# Minibinder design against a Comamonadaceae transcriptional regulator

The target was a transcriptional regulator from Comamonadaceae, possibly a single domain of it.

Target sequence: MEQALNPGLERAIGVAGGITAFARALKLSSHSVVQQWRINRVPAEHCPSIEGMTGVRCEELRPDVNWAVLRGAPVQEGGVAPGCGTSKEVTHG

Starting minibinder: SASEAELLRMAERIVRRVSREYRLDPDGVEFLYRMAREIARDEAGEDLERVRREFLRDARETARAWKRKMAREARAQ

Here is the predicted structure of the unmutated complex.
Amino acid sequence: MEQALNPGLERAIGVAGGITAFARALKLSSHSVVQQWRINRVPAEHCPSIEGMTGVRCEELRPDVNWAVLRGAPVQEGGVAPGCGTSKEVTHG
Amino acid sequence: SASEAELLRMAERIVRRVSREYRLDPDGVEFLYRMAREIARDEAGEDLERVRREFLRDARETARAWKRKMAREARAQ
């Protein structure tokens, strides 16, 4: 049996200050929704909101999703390929 | 307003009941105990009756999700 834990989700919950705070910030109807995400996976539609709240990237929450394509991104051009935070735009203004 | 310790005892009773109700495997039981500790910590100072109702509902929903996952994994073997 595998560990179905998602390290990105766990980090996002920690950043939010716990599962209750996390669920409330996302306006989820029940804490069990987050437990179901732990058991299965985070719905892709929620990943941008989680990233906006916590800084945990969509790519960590759902590595199986091609986020570059969903973002319509030219960001794969060199500057983003290894790390989005390094040189997505110029490092100097 | 209930202390973290009061909430934990309440939540652990629910975990035992729900684990038997859904015949959870040991990993599922452990998952629910982790959930109980998180909720007791996060809900400390809240109304005991409200937390009890929500936790019972949440534990049952979680147990069902766990059973579905385990059934899927068993069939994939």
């Amino acid at each position: 049996m595998e560990q179905a834990l998602n390290p990105g989700l766990e980090r996002a919950i920690g950043v939010a200050g716990g599962i209750t705070a996390f669920a409330r910030a996302l306006k989820l109807s029940s804490h069990s929704v987050v437990q179901q995400w732990r058991i299965n996976r985070v719905p892709a539609e929620h990943c941008p909101s989680i990233e906006g709240m916590t800084g945990v990237r969509c790519e960590e929450l759902r590595p199986d999703v091609n986020w570059a394509v969903l973002r319509g991104a030219p960001v794969q051009e060199g500057g983003v390929a290894p790390g989005c935070g390094t040189s997505k735009e110029v490092t100097h203004g | 307003s209930a202390s973290e310790a009061e909430l934990l005892r309440m939540a652990e009773r629910i975990v035992r009941r729900v684990s038997r109700e859904y015949r959870l495997d040991p990993d599922g039981v452990e998952f629910l105990y982790r959930m109980a500790r998180e909720i007791a910590r996060d809900e400390a100072g809240e109304d005991l009756e409200r937390v009890r109702r929500e936790f019972l509902r949440d534990a049952r929903e979680t147990a069902r999700a766990w059973k579905r996952k385990m059934a899927r994994e068993a069939r994939a073997q």

The structures, and the effect of every mutation, came from computer prediction rather than measurement.

## The faces of binder helices 2 and 3

Round 1 changed the starting binder's Phe31 to Thr, Asp42 to Phe and Lys69 to Trp. Predicted binding was far weaker. Phe31 had rested against target Gln35, Arg38 and Ile39, Lys69 had also leaned on that isoleucine, and Asp42 had hydrogen-bonded to target Thr20 and the backbone of Ile19 and Thr20. The variant could not be placed reliably. A phenyl ring cannot replace those hydrogen bonds, but any of the mutations could have contributed.

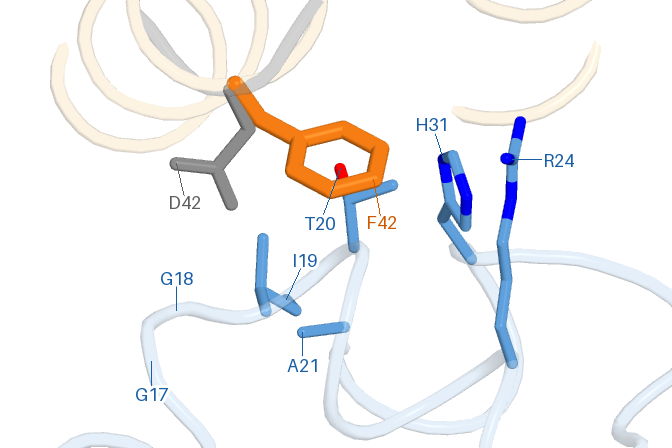
Binder Asp42 to Phe near target Ile19 and Thr20, overlaid on the starting pose, with the old side chain gray, the new one orange and target residues blue. Each close-up shows one of several predicted models, with close polar atoms joined by dashes; the discussion ignores those that don't recur across predictions.

Round 2 combined Arg34 to Asn, Asp58 to Ile and Glu61 to Ala, giving a poorer predicted binder. Arg34's salt bridge to target Glu10 disappeared, as did the hydrogen bonds from Asp58 to target Ser30 and from Glu61 to target Ser32. Ile58 did pack against target His31 and Ser32, but binder Phe31 and Thr62 lost touch with target Gln35. The serine hydroxyls may prefer polar partners. The starting design remained the template.

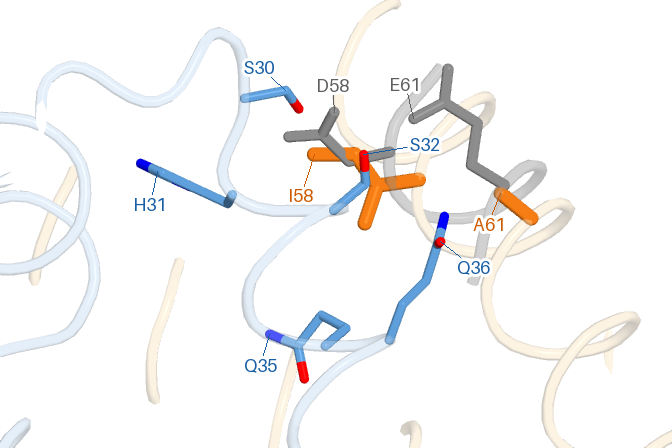
Binder Asp58 to Ile and Glu61 to Ala beside target Ser30, His31 and Ser32.

In round 3, Phe31 to Trp, Glu38 to Gln and Lys69 to Glu together had a strongly negative predicted effect. Glu38 had lain against target Ile19 and formed a salt bridge with target Arg38. No dependable pose emerged, leaving the larger ring, the neutralized acid and the reversed charge all as possible causes.

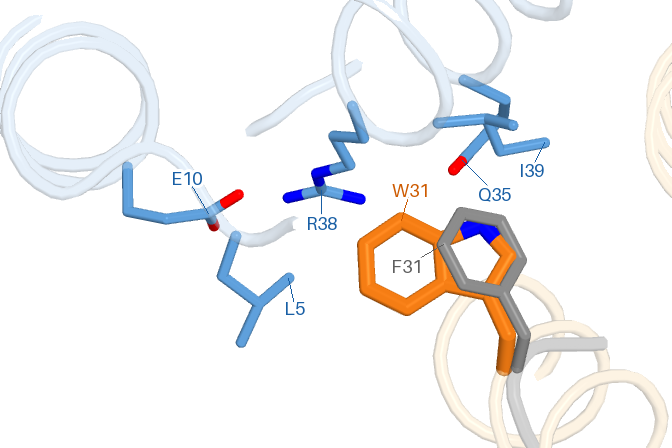
Binder Phe31 to Trp near target Gln35, Arg38 and Ile39, overlaid on the starting pose.

Round 4 introduced Glu38 to Tyr, Asp42 to Tyr and Arg72 to Gln, and the variant was far inferior by the score. Its position on the target was uncertain. Arg72 had only grazed target Asn40, so suspicion fell mainly on the bulky rings that replaced the acids facing target Ile19 and Thr20.

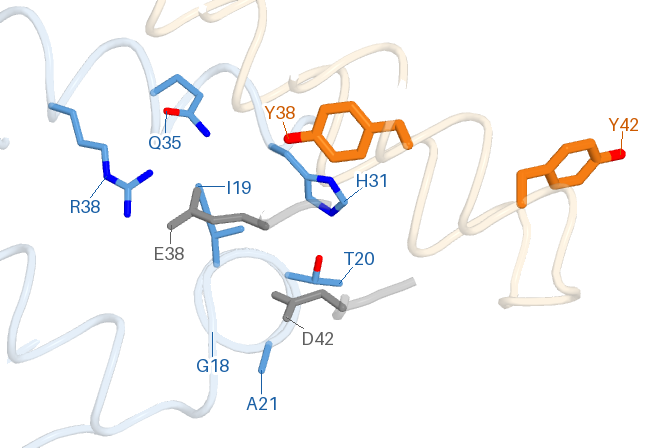
Binder Glu38 to Tyr and Asp42 to Tyr near target Ile19, Thr20 and Arg38, overlaid on the starting pose.

## Polar side chains near target Thr20 and Ser32

Round 5 changed only Glu43 to Thr, which was expected to hurt binding. The glutamate, on helix 2, had brushed target Thr20, Arg24 and His31, whereas threonine brushed only Thr20. Such faint contacts did not clearly explain the loss, although a longer-range attraction to Arg24 may have mattered. The template stayed the same.

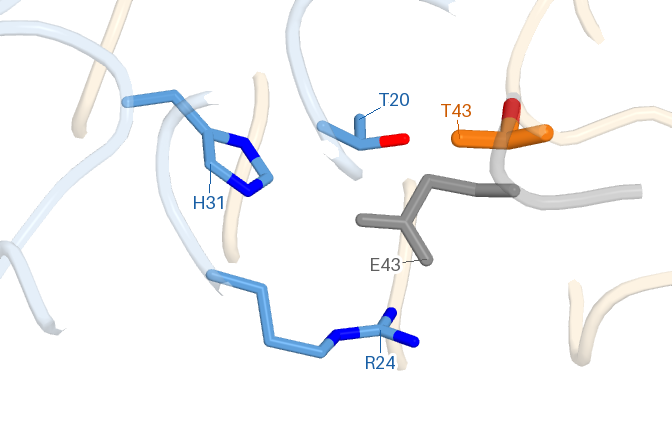
Binder Glu43 to Thr near target Thr20, Arg24 and His31.

With Glu61 to Asp in round 6, predicted binding was stronger. Both acids, on helix 3, packed against target Ser32 and hydrogen-bonded to it, so the local contacts offered no explanation. Farther away, binder Asp27 gained hydrogen bonds to the backbone of target Met1 and Glu2, perhaps reflecting a small shift in the pose. This design became the template.

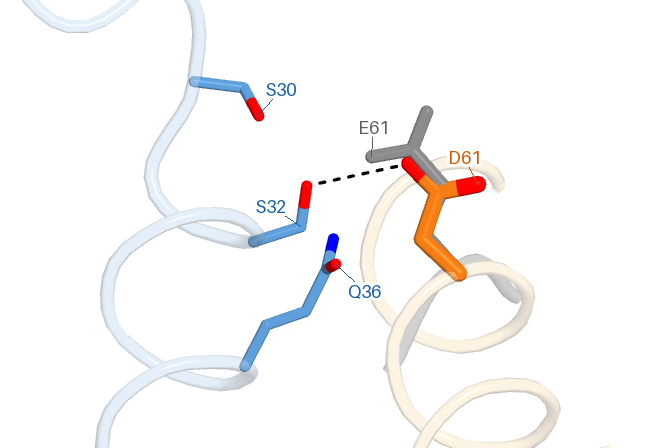
Binder Glu61 to Asp beside target Ser30, Ser32 and Gln36.

## The center and rim of the interface

Round 7 made Arg34 to Asn, Met35 to Phe and Arg72 to Tyr, and the result was superior by the score. Met35 had packed only against target Gln35, while the phenylalanine also reached target Ile19 and His31. A broad, rigid ring plausibly filled this central site more fully, though the round did not isolate its effect.

Neither Asn34 nor Tyr72 held a stable contact, so the template's salt bridge from Arg34 to target Glu2 and hydrogen bond from Arg72 to target Asn40 were given up. Binder Asp27 also stopped packing against target Met1. New hydrogen bonds joined binder Asp58 to target His31 and binder Lys69 to the backbone of target Ile39. All three mutations joined Asp61 in the template.

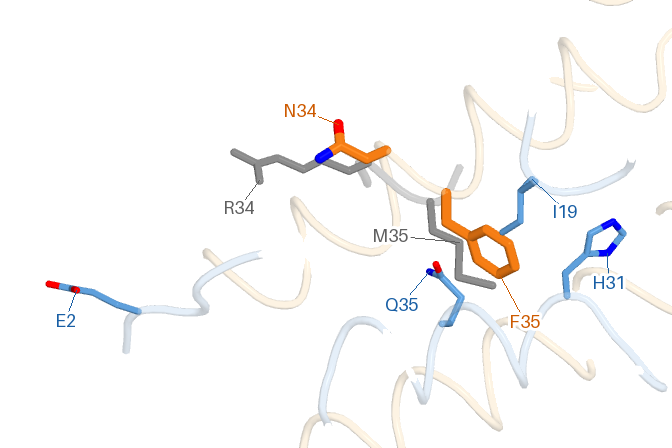
Binder Met35 to Phe and Arg34 to Asn, with target Glu2, Ile19, His31 and Gln35.

Round 8 brought together Glu38 to Asp, Asp42 to Gln and Met70 to Asp, producing a much poorer predicted binder. The shorter Asp38 kept the salt bridge to target Arg38 but no longer reached target Ile19. Asp70 lost the methionine's contact with target Met1, and binder Lys69 lost its backbone hydrogen bond. Gln42 preserved the aspartate's packing on target Gly18 and Thr20 and its backbone hydrogen bonds, but without the charge. Lost packing and lost charge were both plausible causes.

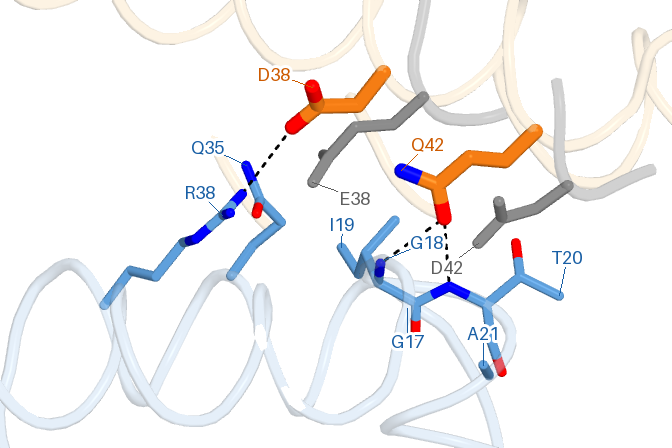
Binder Asp42 to Gln and Glu38 to Asp near target Gly18, Ile19, Thr20 and Arg38.

Ala65 to Gly, in round 9, left predicted binding essentially unchanged. Either residue on helix 3 made only glancing contact with target Gln36 and Ile39, so the methyl group apparently contributed little. A new hydrogen bond from the backbone of binder Asp61 to target Gln36 brought no clear benefit, and the template kept Ala65.

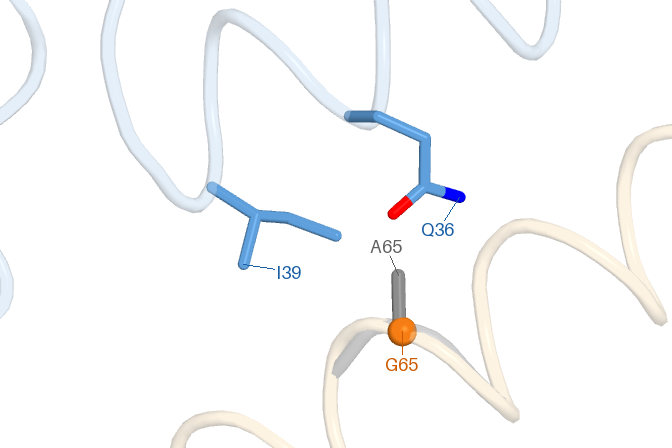
Binder Ala65 to Gly opposite target Gln36 and Ile39.

Round 10 changed the binder's Glu38 to Val, Ile39 to Gln and Lys69 to Tyr. Predicted binding fell sharply. In the template, these residues had contacted target Ile19 and Arg38, His31, and Ile39, respectively, but the variant had no trustworthy pose. Valine is short, and glutamine put a polar group where isoleucine had covered the histidine. Either could have mattered, as could the tyrosine.

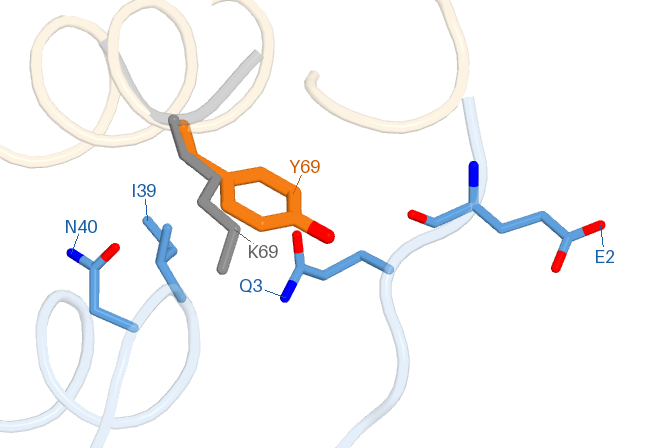
Binder Lys69 to Tyr near target Ile39 and Asn40, overlaid on the template's pose.

The mutations of round 11 were Phe31 to Tyr, Asp42 to Tyr and Glu43 to Leu, and they were expected to hurt badly. The prediction did not settle on a convincing complex. In this template Glu43 hydrogen-bonded to target Thr20, so both acids at that site had been replaced at once. The hydroxyl added at binder position 31 could not be judged separately.

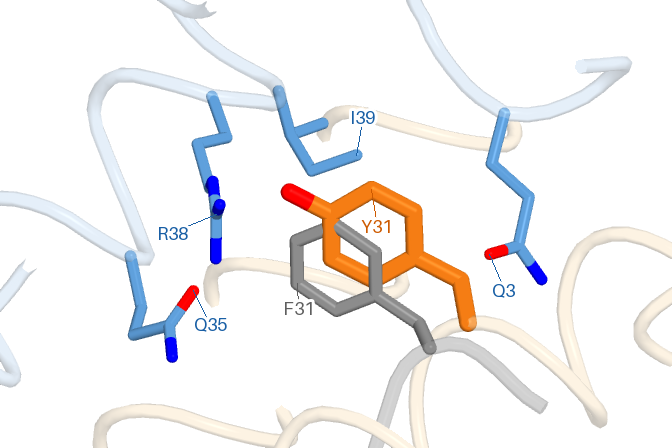
Binder Phe31 to Tyr with target Gln3, Gln35, Arg38 and Ile39.

## Side chains facing target Ser32, Gln35 and Ile39

Round 12 tested Asp61 to Gln, with no appreciable predicted effect. Glutamine reproduced both the packing and the hydrogen bond at target Ser32, suggesting that a neutral polar group was enough. Since glutamine is as long as glutamate, shortening alone was an unlikely explanation for the gain in round 6. Asp61 stayed in the template.

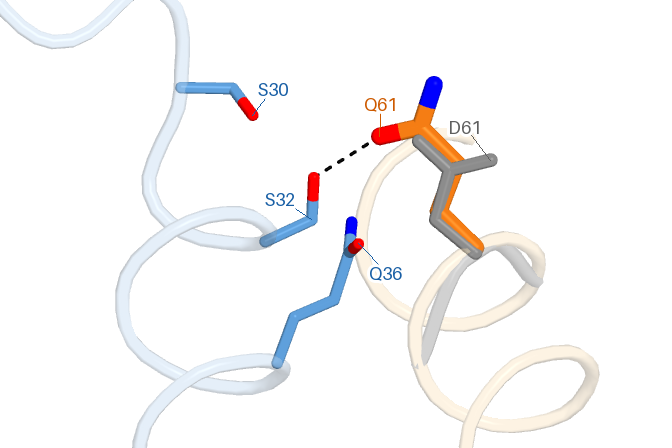
Binder Asp61 to Gln beside target Ser30, Ser32 and Gln36.

In round 13, binder Phe35 to Gln weakened predicted binding. The new glutamine packed against target Gln35 and even hydrogen-bonded to it, but the ring's contacts with target Ile19 and His31 were gone. Broad nonpolar coverage seemed to be worth more here than the added hydrogen bond. This supported a role for Phe35 in round 7, and it was retained.

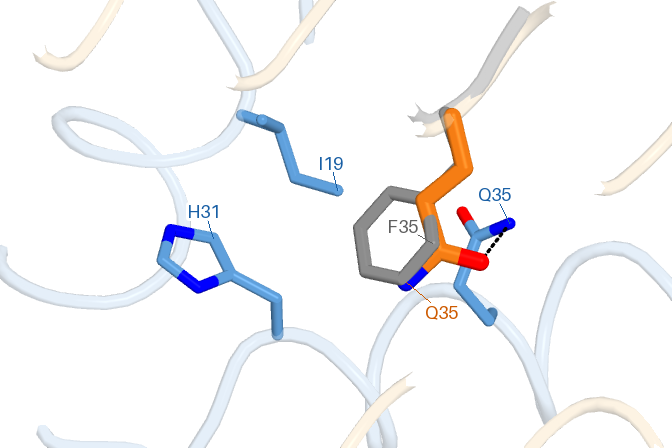
Binder Phe35 to Gln among target Ile19, His31 and Gln35.

Round 14 combined Asp25 to Met, Lys69 to His and Met70 to Val, and predicted binding held about level. Binder position 25, in a loop, had no lasting target contact in either form. His69 still packed against target Ile39 but lacked the lysine's backbone hydrogen bond, and Val70 did not reach target Met1. Both lost contacts therefore looked dispensable, which pointed toward positions 38 and 42 as likelier sources of the drop in round 8. None of these mutations was carried forward.

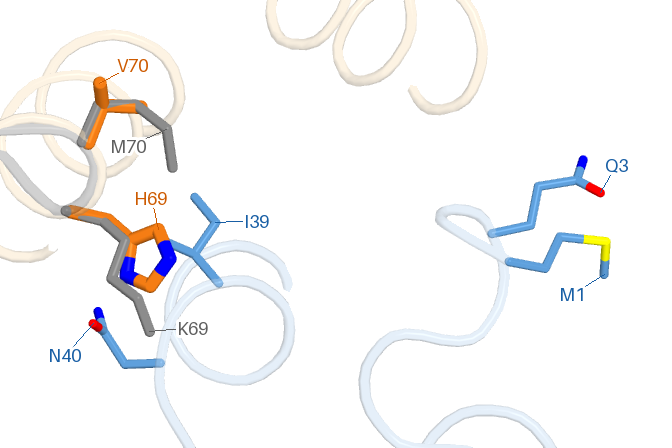
Binder Lys69 to His and Met70 to Val near target Met1, Ile39 and Asn40.

## The surface around target Ile19 and Thr20

For round 15, Asp42 to Tyr, Asp58 to Ser and Thr62 to Met, the predicted effect was heavily negative. Asp58 had hydrogen-bonded to target His31 and packed against Ser32, and Thr62 had rested on target Gln35. As with each earlier variant carrying a ring at position 42, no credible pose was found, although the helix 3 mutations may have shared the blame.

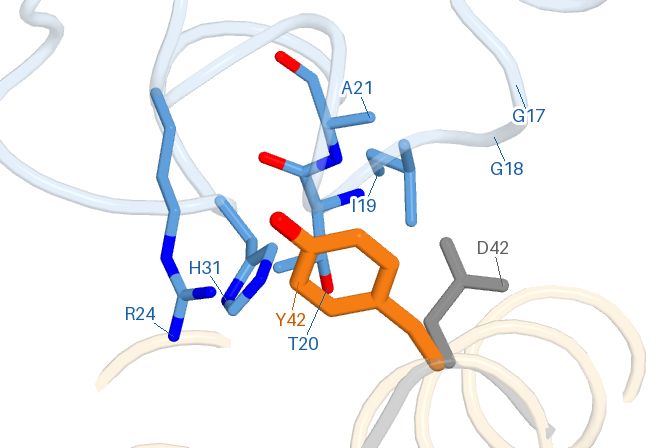
Binder Asp42 to Tyr near target Gly18, Ile19 and Thr20, overlaid on the template's pose.

Round 16 made Asp42 to Leu alone. Predicted binding was far weaker, and the binder could no longer be positioned with confidence. Leucine resembles aspartate in shape but cannot hydrogen-bond through its side chain. Target Ile19 and Thr20 begin a helix, where free backbone NH groups and a partial positive charge suit a carboxylate. Asp42 probably capped that helix end, a reading consistent with the losses in variants carrying Phe, Tyr or even the polar but neutral Gln.

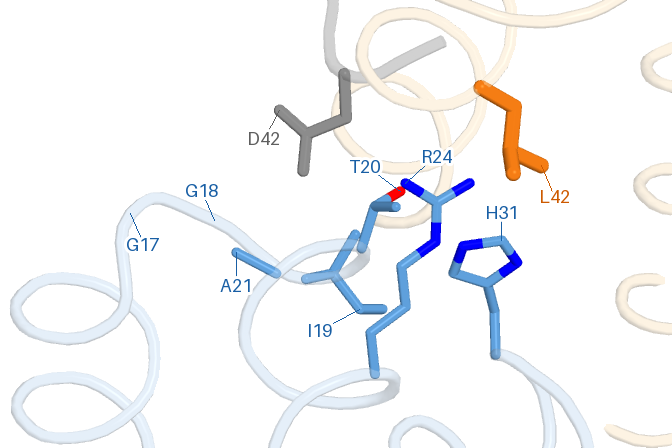
Binder Asp42 to Leu near target Gly18, Ile19 and Thr20, overlaid on the template's pose.

Round 17 reversed a charge with Glu38 to Lys, and the variant was about equal by the score. Lysine gave up the salt bridge to target Arg38 and sat close to that like charge, but it packed against target Ile19 and Arg38 and paired with target Glu10. Binder Asn34 gained a hydrogen bond to target Arg38, binder Asp58 moved its hydrogen bond from target His31 to Ser32 while losing its packing there, and binder Phe31 left target Gln35. The original salt bridge thus appeared replaceable by a long side chain that found another partner. The template kept Glu38.

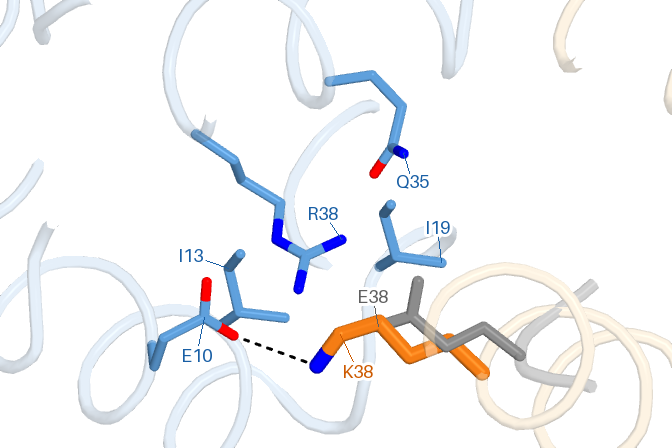
Binder Glu38 to Lys among target Glu10, Ile19 and Arg38.

## The resulting interface

The best design was the template from round 7, carrying Arg34 to Asn, Met35 to Phe, Glu61 to Asp and Arg72 to Tyr. It was a far better predicted binder than the starting design, and its interface was modelled with confidence.

Final minibinder: SASEAELLRMAERIVRRVSREYRLDPDGVEFLYNFAREIARDEAGEDLERVRREFLRDARDTARAWKRKMAYEARAQ

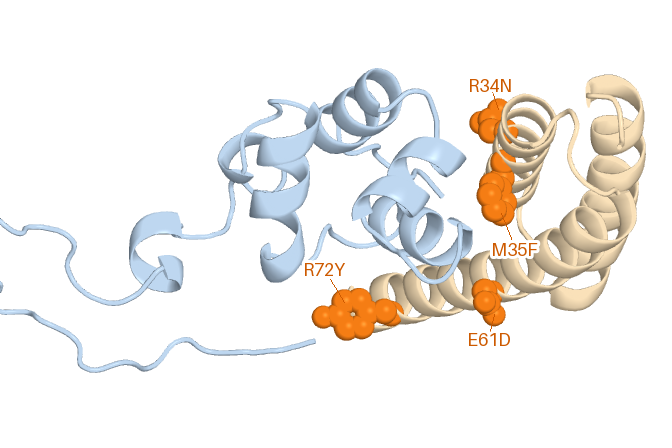
The whole final complex, with the target pale blue, the binder pale orange and side chains that differ from the start shown as orange spheres.

On binder helix 2, the predictions favored Asp42 against the backbone of target Ile19 and Thr20, Glu43 beside it, and an aromatic Phe35 spanning target Ile19, His31 and Gln35. Position 38 accepted a long side chain of either charge that reached target Ile19. Binder Phe31 and Ile39 supplied further packing, though neither was mutated alone.

On helix 3, they favored polar partners for target His31 and Ser32, with Asp at 58 and Asp or Gln at 61. Binder Thr62 covered target Gln35, while Trp66, never varied, joined Lys69 against target Ile39. Binder positions 25, 65, 69 and 70 tolerated some change, and the contacts of Arg34 and Arg72 could be spared.

Above all, the predictions argued against replacing Asp42, particularly with a nonpolar or aromatic residue. They also disfavored trading the ring at 35 for a polar amide or shortening Glu43 to Thr. With less certainty, they discouraged short or bulky residues at 38 and nonpolar ones at 58 and 61.